One lysine stands out on this target, a YhcH/YjgK/YiaL family protein from Lactobacillaceae. It sits in a strand, where our 69-residue starting minibinder pairs with its backbone, rests side chains against it and reaches it with a hydrogen bond from a long loop.

The target sequence: MMLYATIKNIKKYHLLESKLKMVTDFLDNNDLESIEPGSLKIDGDNFFVNVLRYETQDEDKRSWESHDKYLDVHVLLDGTEGLEVTNTSEMNRVEYNDVKDKATLTGDPNVKLTLKPGEMLVCYPDDGHKTGIQVTDTPSNLKKFVFKVKL

The starting binder: MILEVKYNEDGYPKEIKFIADGEIVTVHLSFPGLDDDYYKLPYVTFPVKVNGKTKWFQYNIKTKKLREL

Predicted starting complex, target first:
Amino acid sequence: MMLYATIKNIKKYHLLESKLKMVTDFLDNNDLESIEPGSLKIDGDNFFVNVLRYETQDEDKRSWESHDKYLDVHVLLDGTEGLEVTNTSEMNRVEYNDVKDKATLTGDPNVKLTLKPGEMLVCYPDDGHKTGIQVTDTPSNLKKFVFKVKL
Amino acid sequence: MILEVKYNEDGYPKEIKFIADGEIVTVHLSFPGLDDDYYKLPYVTFPVKVNGKTKWFQYNIKTKKLREL
Repeated sequence: MMLYATIKNIKKYHLLESKLKMVTDFLDNNDLESIEPGSLKIDGDNFFVNVLRYETQDEDKRSWESHDKYLDVHVLLDGTEGLEVTNTSEMNRVEYNDVKDKATLTGDPNVKLTLKPGEMLVCYPDDGHKTGIQVTDTPSNLKKFVFKVKL
Repeated sequence: MILEVKYNEDGYPKEIKFIADGEIVTVHLSFPGLDDDYYKLPYVTFPVKVNGKTKWFQYNIKTKKLREL
């Protein structure tokens, strides 16, 4: 059950998902624009963020994925990103990489979103997702934070 | 001073062994959800406890150098 929200409004959902508090505390207490691309291990494997800078691609070049062991929180800081979400019960699970905690999925989109700076998407294990999709006439250069919170 | 680095099959450091404040420190790292095809991960930044004190290090994946922040 995904959550689509703004950074400003996500705190309303802390009662439903207390693990979001770690994410919002990080967002509130850090100069996000100063953080370089890379992996930042905030609390080892329990809580980390991948800071990414890449261009969107056509939908057919992106892959469907899900994660069994982590809450996956996408926060867009720059650019425009297309995202798609479908419940994993409606998808084919083709492969699982245990080291990466990454399931590769196939299927059709049920939900299509355009994520803008200051917005975020929370993906649970049941949320099959495809990210980094071009929705503008030309590729958009994204800066995004992908938080991983161990379940 | 780096003593040893072990890499996963994608070339990311899954274990870094190094000296900090005269102590041997081993950090274990994982990279769930990373896919080399659509982002380039230049750094890994992580904390360690040395003598009760938290210290932050950054490992440059291309140059293979470790620096304290």

That lysine is the target's K41. All structures and binding effects here are computed predictions, not measurements. Each variant makes swaps in the baseline, the best binder so far, and is compared with it.

## Positions 31 and 43

Is F to Y at position 31, with Y to K at position 43, an improvement or a regression in predicted binding? An improvement, and both swaps enter the baseline.

In the binder's pairing strand, position 43 keeps its backbone hydrogen bond to target S39 and trades packing against target E36 for a salt bridge. In the loop, the ring at 31 moves from target S39 to K41. Matching charges is a plausible gain, though either swap could be responsible.

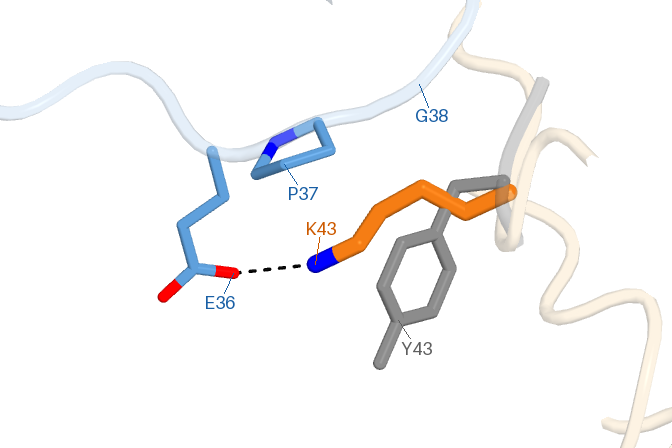
Y to K at position 43, with the old side chain gray, the new one orange and target E36, P37 and G38 blue. In every panel, a dashed line is a polar contact in that particular model; the discussion ignores those that don't recur across predictions.

## Positions 35 and 40

Does D to P at position 35, with K to R at position 40, reduce predicted affinity? No, it stays about the same, so the baseline stands.

The loop's D35 forms a salt bridge with target K102 but lies near the like-charged E65. Proline gives up both to lean on target L52, perhaps an even trade. Neither side chain at 40 holds a lasting contact, while binder Y39 gains a hydrogen bond to the backbone of target R53.

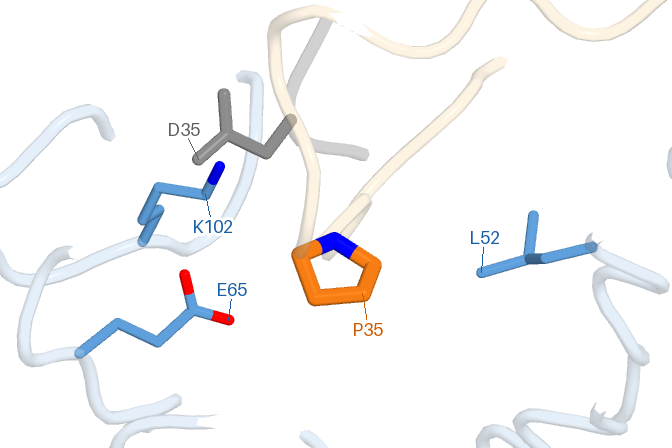
D to P at position 35 near target L52, E65 and K102, with the old binder overlaid on the new pose.

## Positions 35 and 60

Is it true that D to P at position 35, with N to D at position 60, leaves binding unaffected? No, predicted binding drops sharply.

The binder sits differently, with P35 only grazing target N50. Strand position 60 has no stable contact before or after, so the contacts don't explain why this pairing fares so poorly.

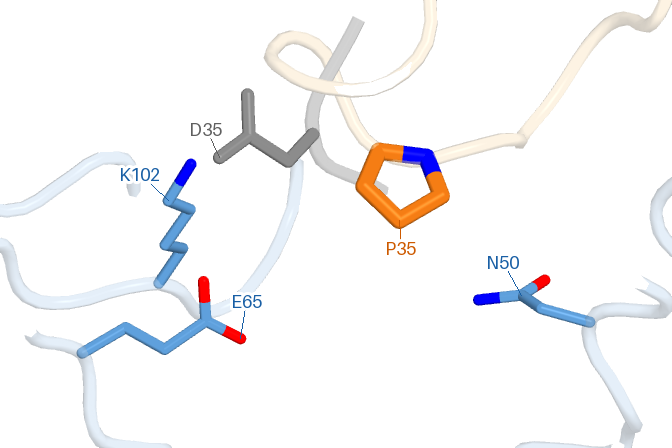
D to P at position 35, with target N50, E65 and K102.

## Positions 35 and 63

True or false: D to P at position 35, with T to K at position 63, beats the baseline? False, it is predicted to bind far worse.

No reliable pose emerges, so there are no new contacts to read. The binder's T63 is a loop residue without a steady hold on the target, leaving the cause unclear.

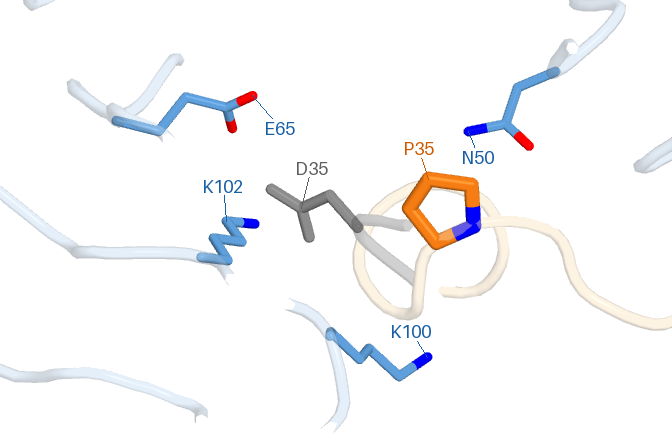
D to P at position 35, with target N50, E65, K100 and K102.

## Positions 33 and 41

Does G to Y at position 33, with L to N at position 41, help or hurt? It hurts predicted binding badly.

In the baseline loop, G33 bonds backbone to backbone with target K100, and L41 rests on target G38 and N50. The variant cannot be placed with confidence. A bulky ring may not fit where glycine does, and asparagine may be a poor substitute for leucine's nonpolar packing.

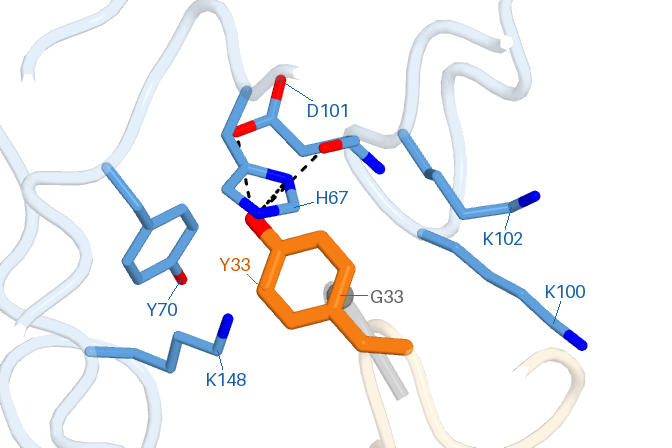
G to Y at position 33, with target residues including Y70, K100 and K102.

## Positions 31 and 33

Is Y to K at position 31, with G to H at position 33, an improvement or a regression? A large regression in modelled binding.

Binder Y31 lay against target K41, whereas the new lysine sits near target K150, probably an unwelcome pairing of positive charges. H33 merely brushes target K100, without glycine's backbone bond. The pose shifts and binder P32 leaves target F48 and Y70, and new salt bridges elsewhere apparently fail to compensate.

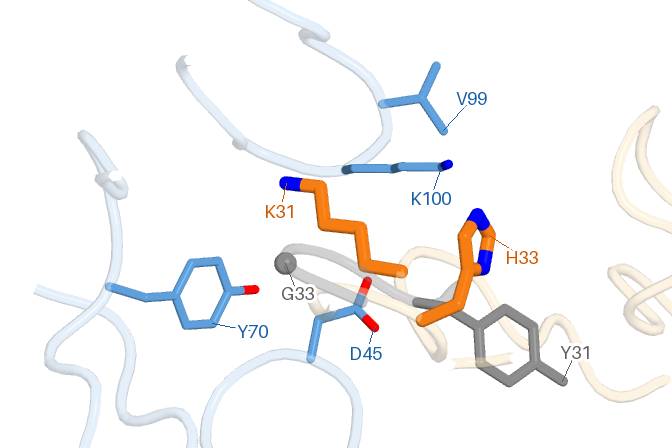
Y to K at position 31 and G to H at position 33 near target D45, Y70, V99 and K100, with the old binder overlaid on the new pose.

## Positions 41 and 46

Does L to D at position 41, with F to Q at position 46, reduce predicted affinity? Yes, greatly.

Aspartate loses leucine's contacts with target G38 and N50, while Q46 in the binder's strand still lies against target K41. The binder shifts, and its D10 loses a salt bridge to target K100. Putting a charge in a packing position is a likely cost, though the glutamine may contribute.

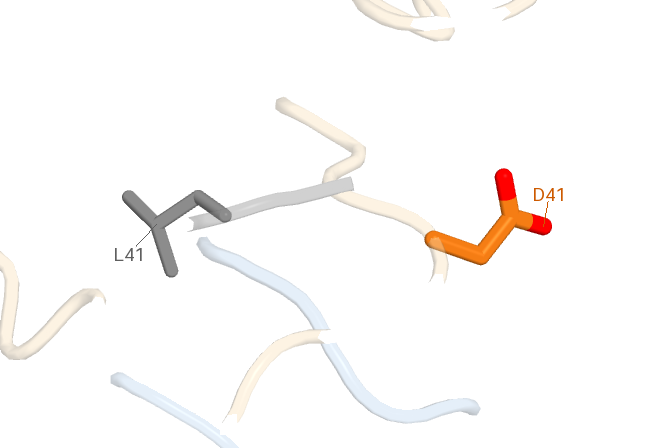
L to D at position 41, with the old binder overlaid on the new pose and no target residue near enough to draw.

## Positions 45 and 47

Would T to Q at position 45, with P to Y at position 47, leave binding unchanged? No, it is expected to drop.

Both sit in the binder's pairing strand. Q45 keeps threonine's backbone bonds to target S39 and K41 and its contact with L40. Y47 exchanges proline's packing on target K41 for a hydrogen bond to D43. That bond must compete with water and may not repay the lost packing.

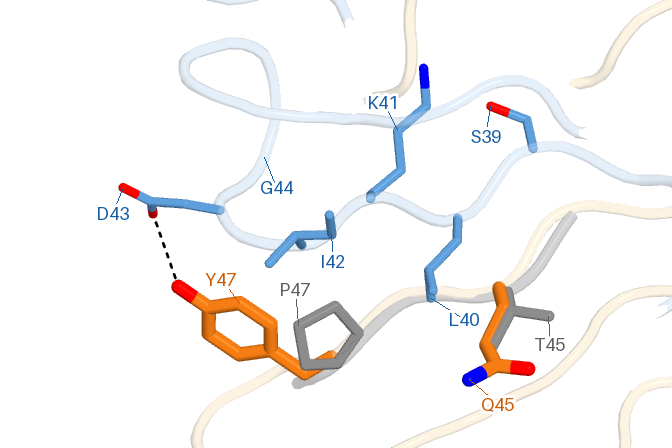
T to Q at position 45 and P to Y at position 47, with target S39 through G44.

## Positions 32 and 47

True or false: P to A at position 32, with P to D at position 47, outperforms the baseline? False, its computed binding is far weaker.

The binder's P32 had nestled against target F48 and Y70, and its P47 against target K41. The variant has no trustworthy pose. Prolines supply both nonpolar surface and backbone stiffness, and losing either could matter.

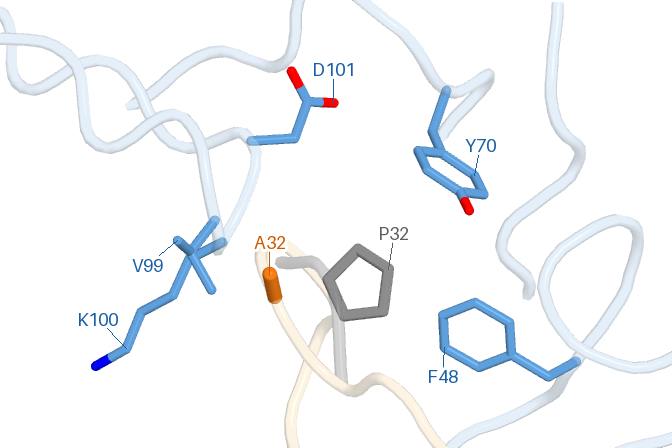
P to A at position 32 near target F48, Y70 and K100, with the variant overlaid on the earlier pose.

## Positions 39 and 46

Does Y to Q at position 39, with F to W at position 46, help or hurt? Neither, by prediction, and the baseline stays.

The loop loses tyrosine's packing on target L52 and Y54, while tryptophan takes over phenylalanine's contact with target K41. Either both swaps are tolerated or their effects cancel.

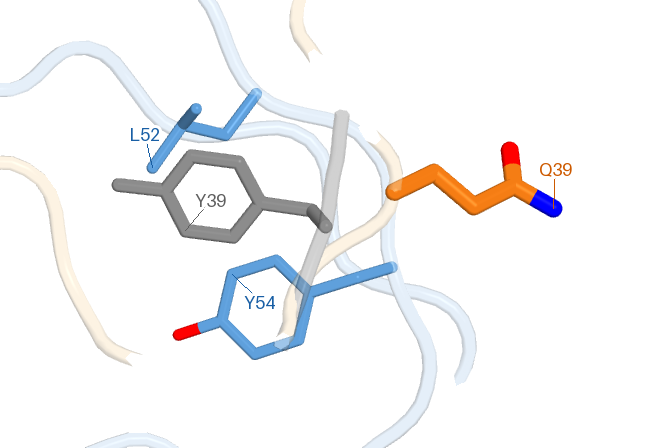
Y to Q at position 39, with target L52 and Y54.

## Positions 12 and 43

Is Y to D at position 12, with K to Y at position 43, a step forward or back? A step back in predicted binding.

Restoring tyrosine keeps the backbone bond to target S39 but replaces the salt bridge to E36 with packing. Loop position 12 makes no lasting contact either way. This supports a role for the salt bridge, though an indirect effect from position 12 remains possible.

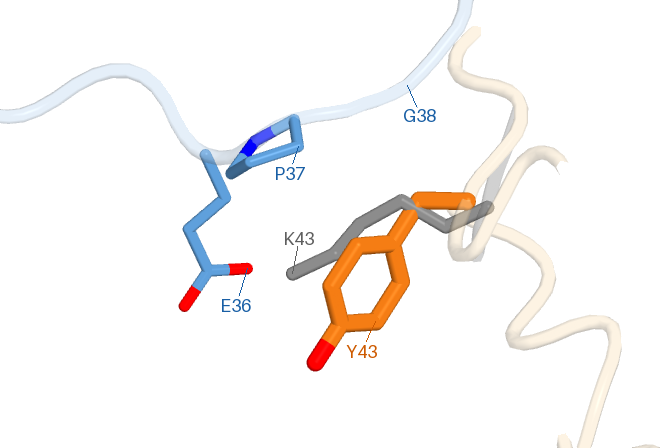
K to Y at position 43, with target E36, P37 and G38.

## Positions 30 and 46

Does S to A at position 30, with F to L at position 46, lower modelled affinity? Yes, by a lot.

Alanine keeps the loop's backbone bond to target K41 but lacks the hydroxyl that bonded to target D45. The smaller L46 still touches target K41. The missing hydrogen bond is the more visible suspect, although neither swap is tested alone.

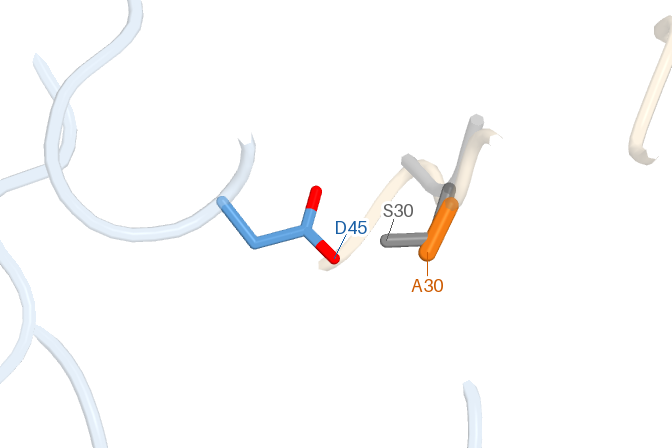
S to A at position 30, with target D45.

## Positions 32 and 41

Is binding unaffected by P to W at position 32, with L to F at position 41? No, it is predicted to fall steeply.

W32 makes a backbone hydrogen bond to target N50 but gives up proline's seat on F48 and Y70. F41 adds target S39 and L52 to leucine's contacts, yet binder Y31 and Y39 lose their packing on target K41 and Y54, respectively. The larger rings may distort the loop.

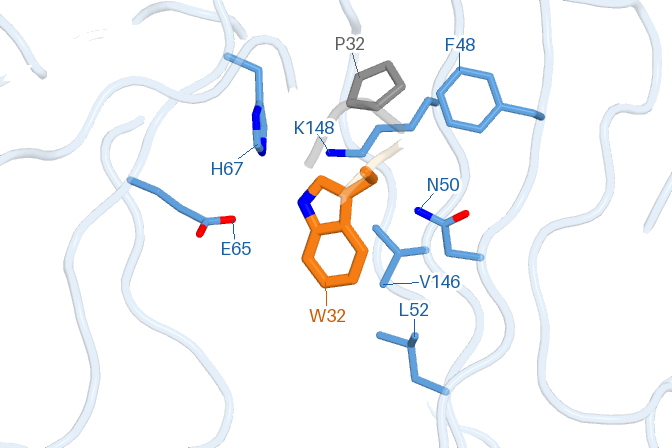
P to W at position 32 near target F48, N50 and L52, with the old binder overlaid on the new pose.

## Positions 27 and 32

True or false: V to A at position 27, with P to K at position 32, improves on the baseline? False, predicted binding is much worse.

K32 still reaches target F48 and Y70, and adds contact with K100 and a hydrogen bond to V99's backbone, but the pose shifts. A flexible chain may not replace proline's rigid shape. Strand position 27 has no steady target contact, though shrinking it could loosen the binder's fold.

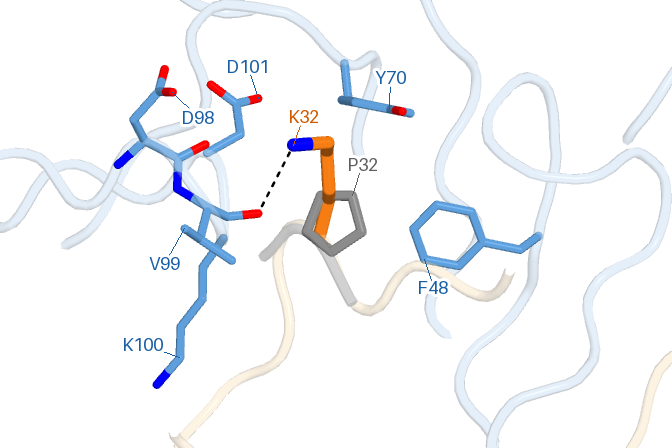
P to K at position 32, with target F48, Y70, V99 and K100.

## Positions 41 and 57

Does L to F at position 41, with F to M at position 57, help or hurt? It hurts computed binding.

F41 retains target G38 and N50 and adds L52, while strand position 57 has no persistent contact in either form. The contacts don't explain the loss.

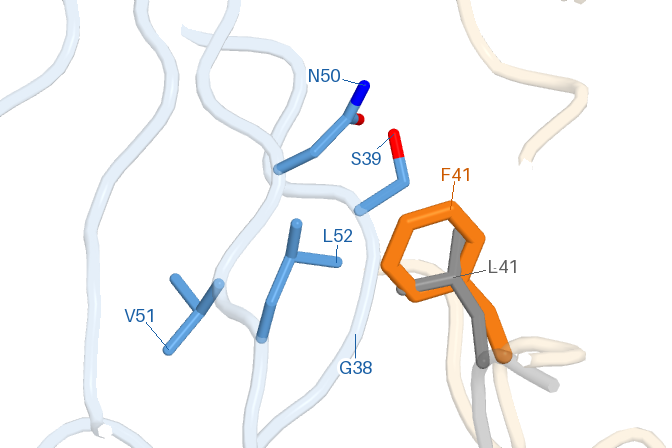
L to F at position 41, with target G38, S39, N50 and L52.

## Positions 35 and 38

Is D to P at position 35, with Y to D at position 38, an improvement or a regression? A predicted improvement, and both swaps join the baseline.

P35 again trades its charged neighbors for target L52. Binder D36 takes over the salt bridge to target K102, along with the closeness to E65, and binder G33 gains a backbone bond to target N50. D38 makes no steady contact, giving up tyrosine's packing on target R62 and hydrogen bonds to K61 and S63. Since P35 brings no gain with its other partners, the benefit may come from D38 or from the pair reshaping the loop together.

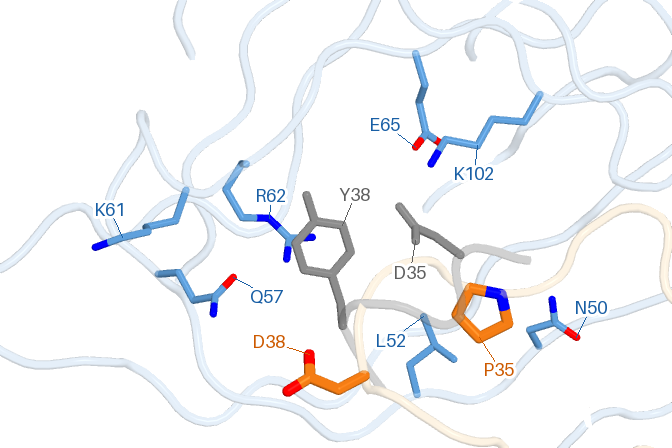
D to P at position 35 and Y to D at position 38, with target residues including L52, R62, E65 and K102.

## What this target wants

That variant is the best overall, with a confidently modelled interface and far better predicted binding than the start. It carries F to Y at position 31, D to P at position 35, Y to D at position 38 and Y to K at position 43.

Its sequence: MILEVKYNEDGYPKEIKFIADGEIVTVHLSYPGLPDDDYKLPKVTFPVKVNGKTKWFQYNIKTKKLREL

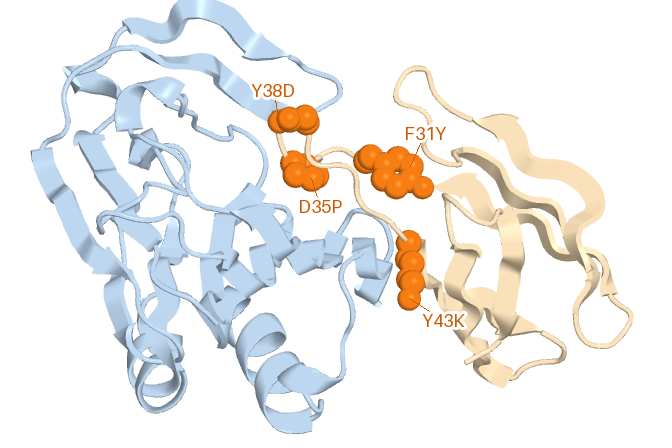
The whole final complex, with the target pale blue, the binder pale orange and side chains that differ from the start as orange spheres.

The predictions favor a binder strand whose positions 43 and 45 pair with the backbone of target S39 and K41. Lysine at 43 complements target E36, T45 and W56 cover target L40, and an aromatic ring at 46 lies against target K41.

In the binder's loop, they favor a hydroxyl at 30 for target D45, an aromatic at 31 for target K41, proline at 32 against target F48 and Y70, glycine at 33, and leucine at 41 over target G38 and N50. Proline at 35, resting on target L52, pays off alongside aspartate at 38, while binder D10 and D36 meet target K100 and K102.

Because the swaps come in pairs, these preferences are inferences. Still, the predictions argue against replacing the binder's P32, G33 or L41, since every variant that does so fares worse, and against chasing extra contacts with larger side chains at those positions.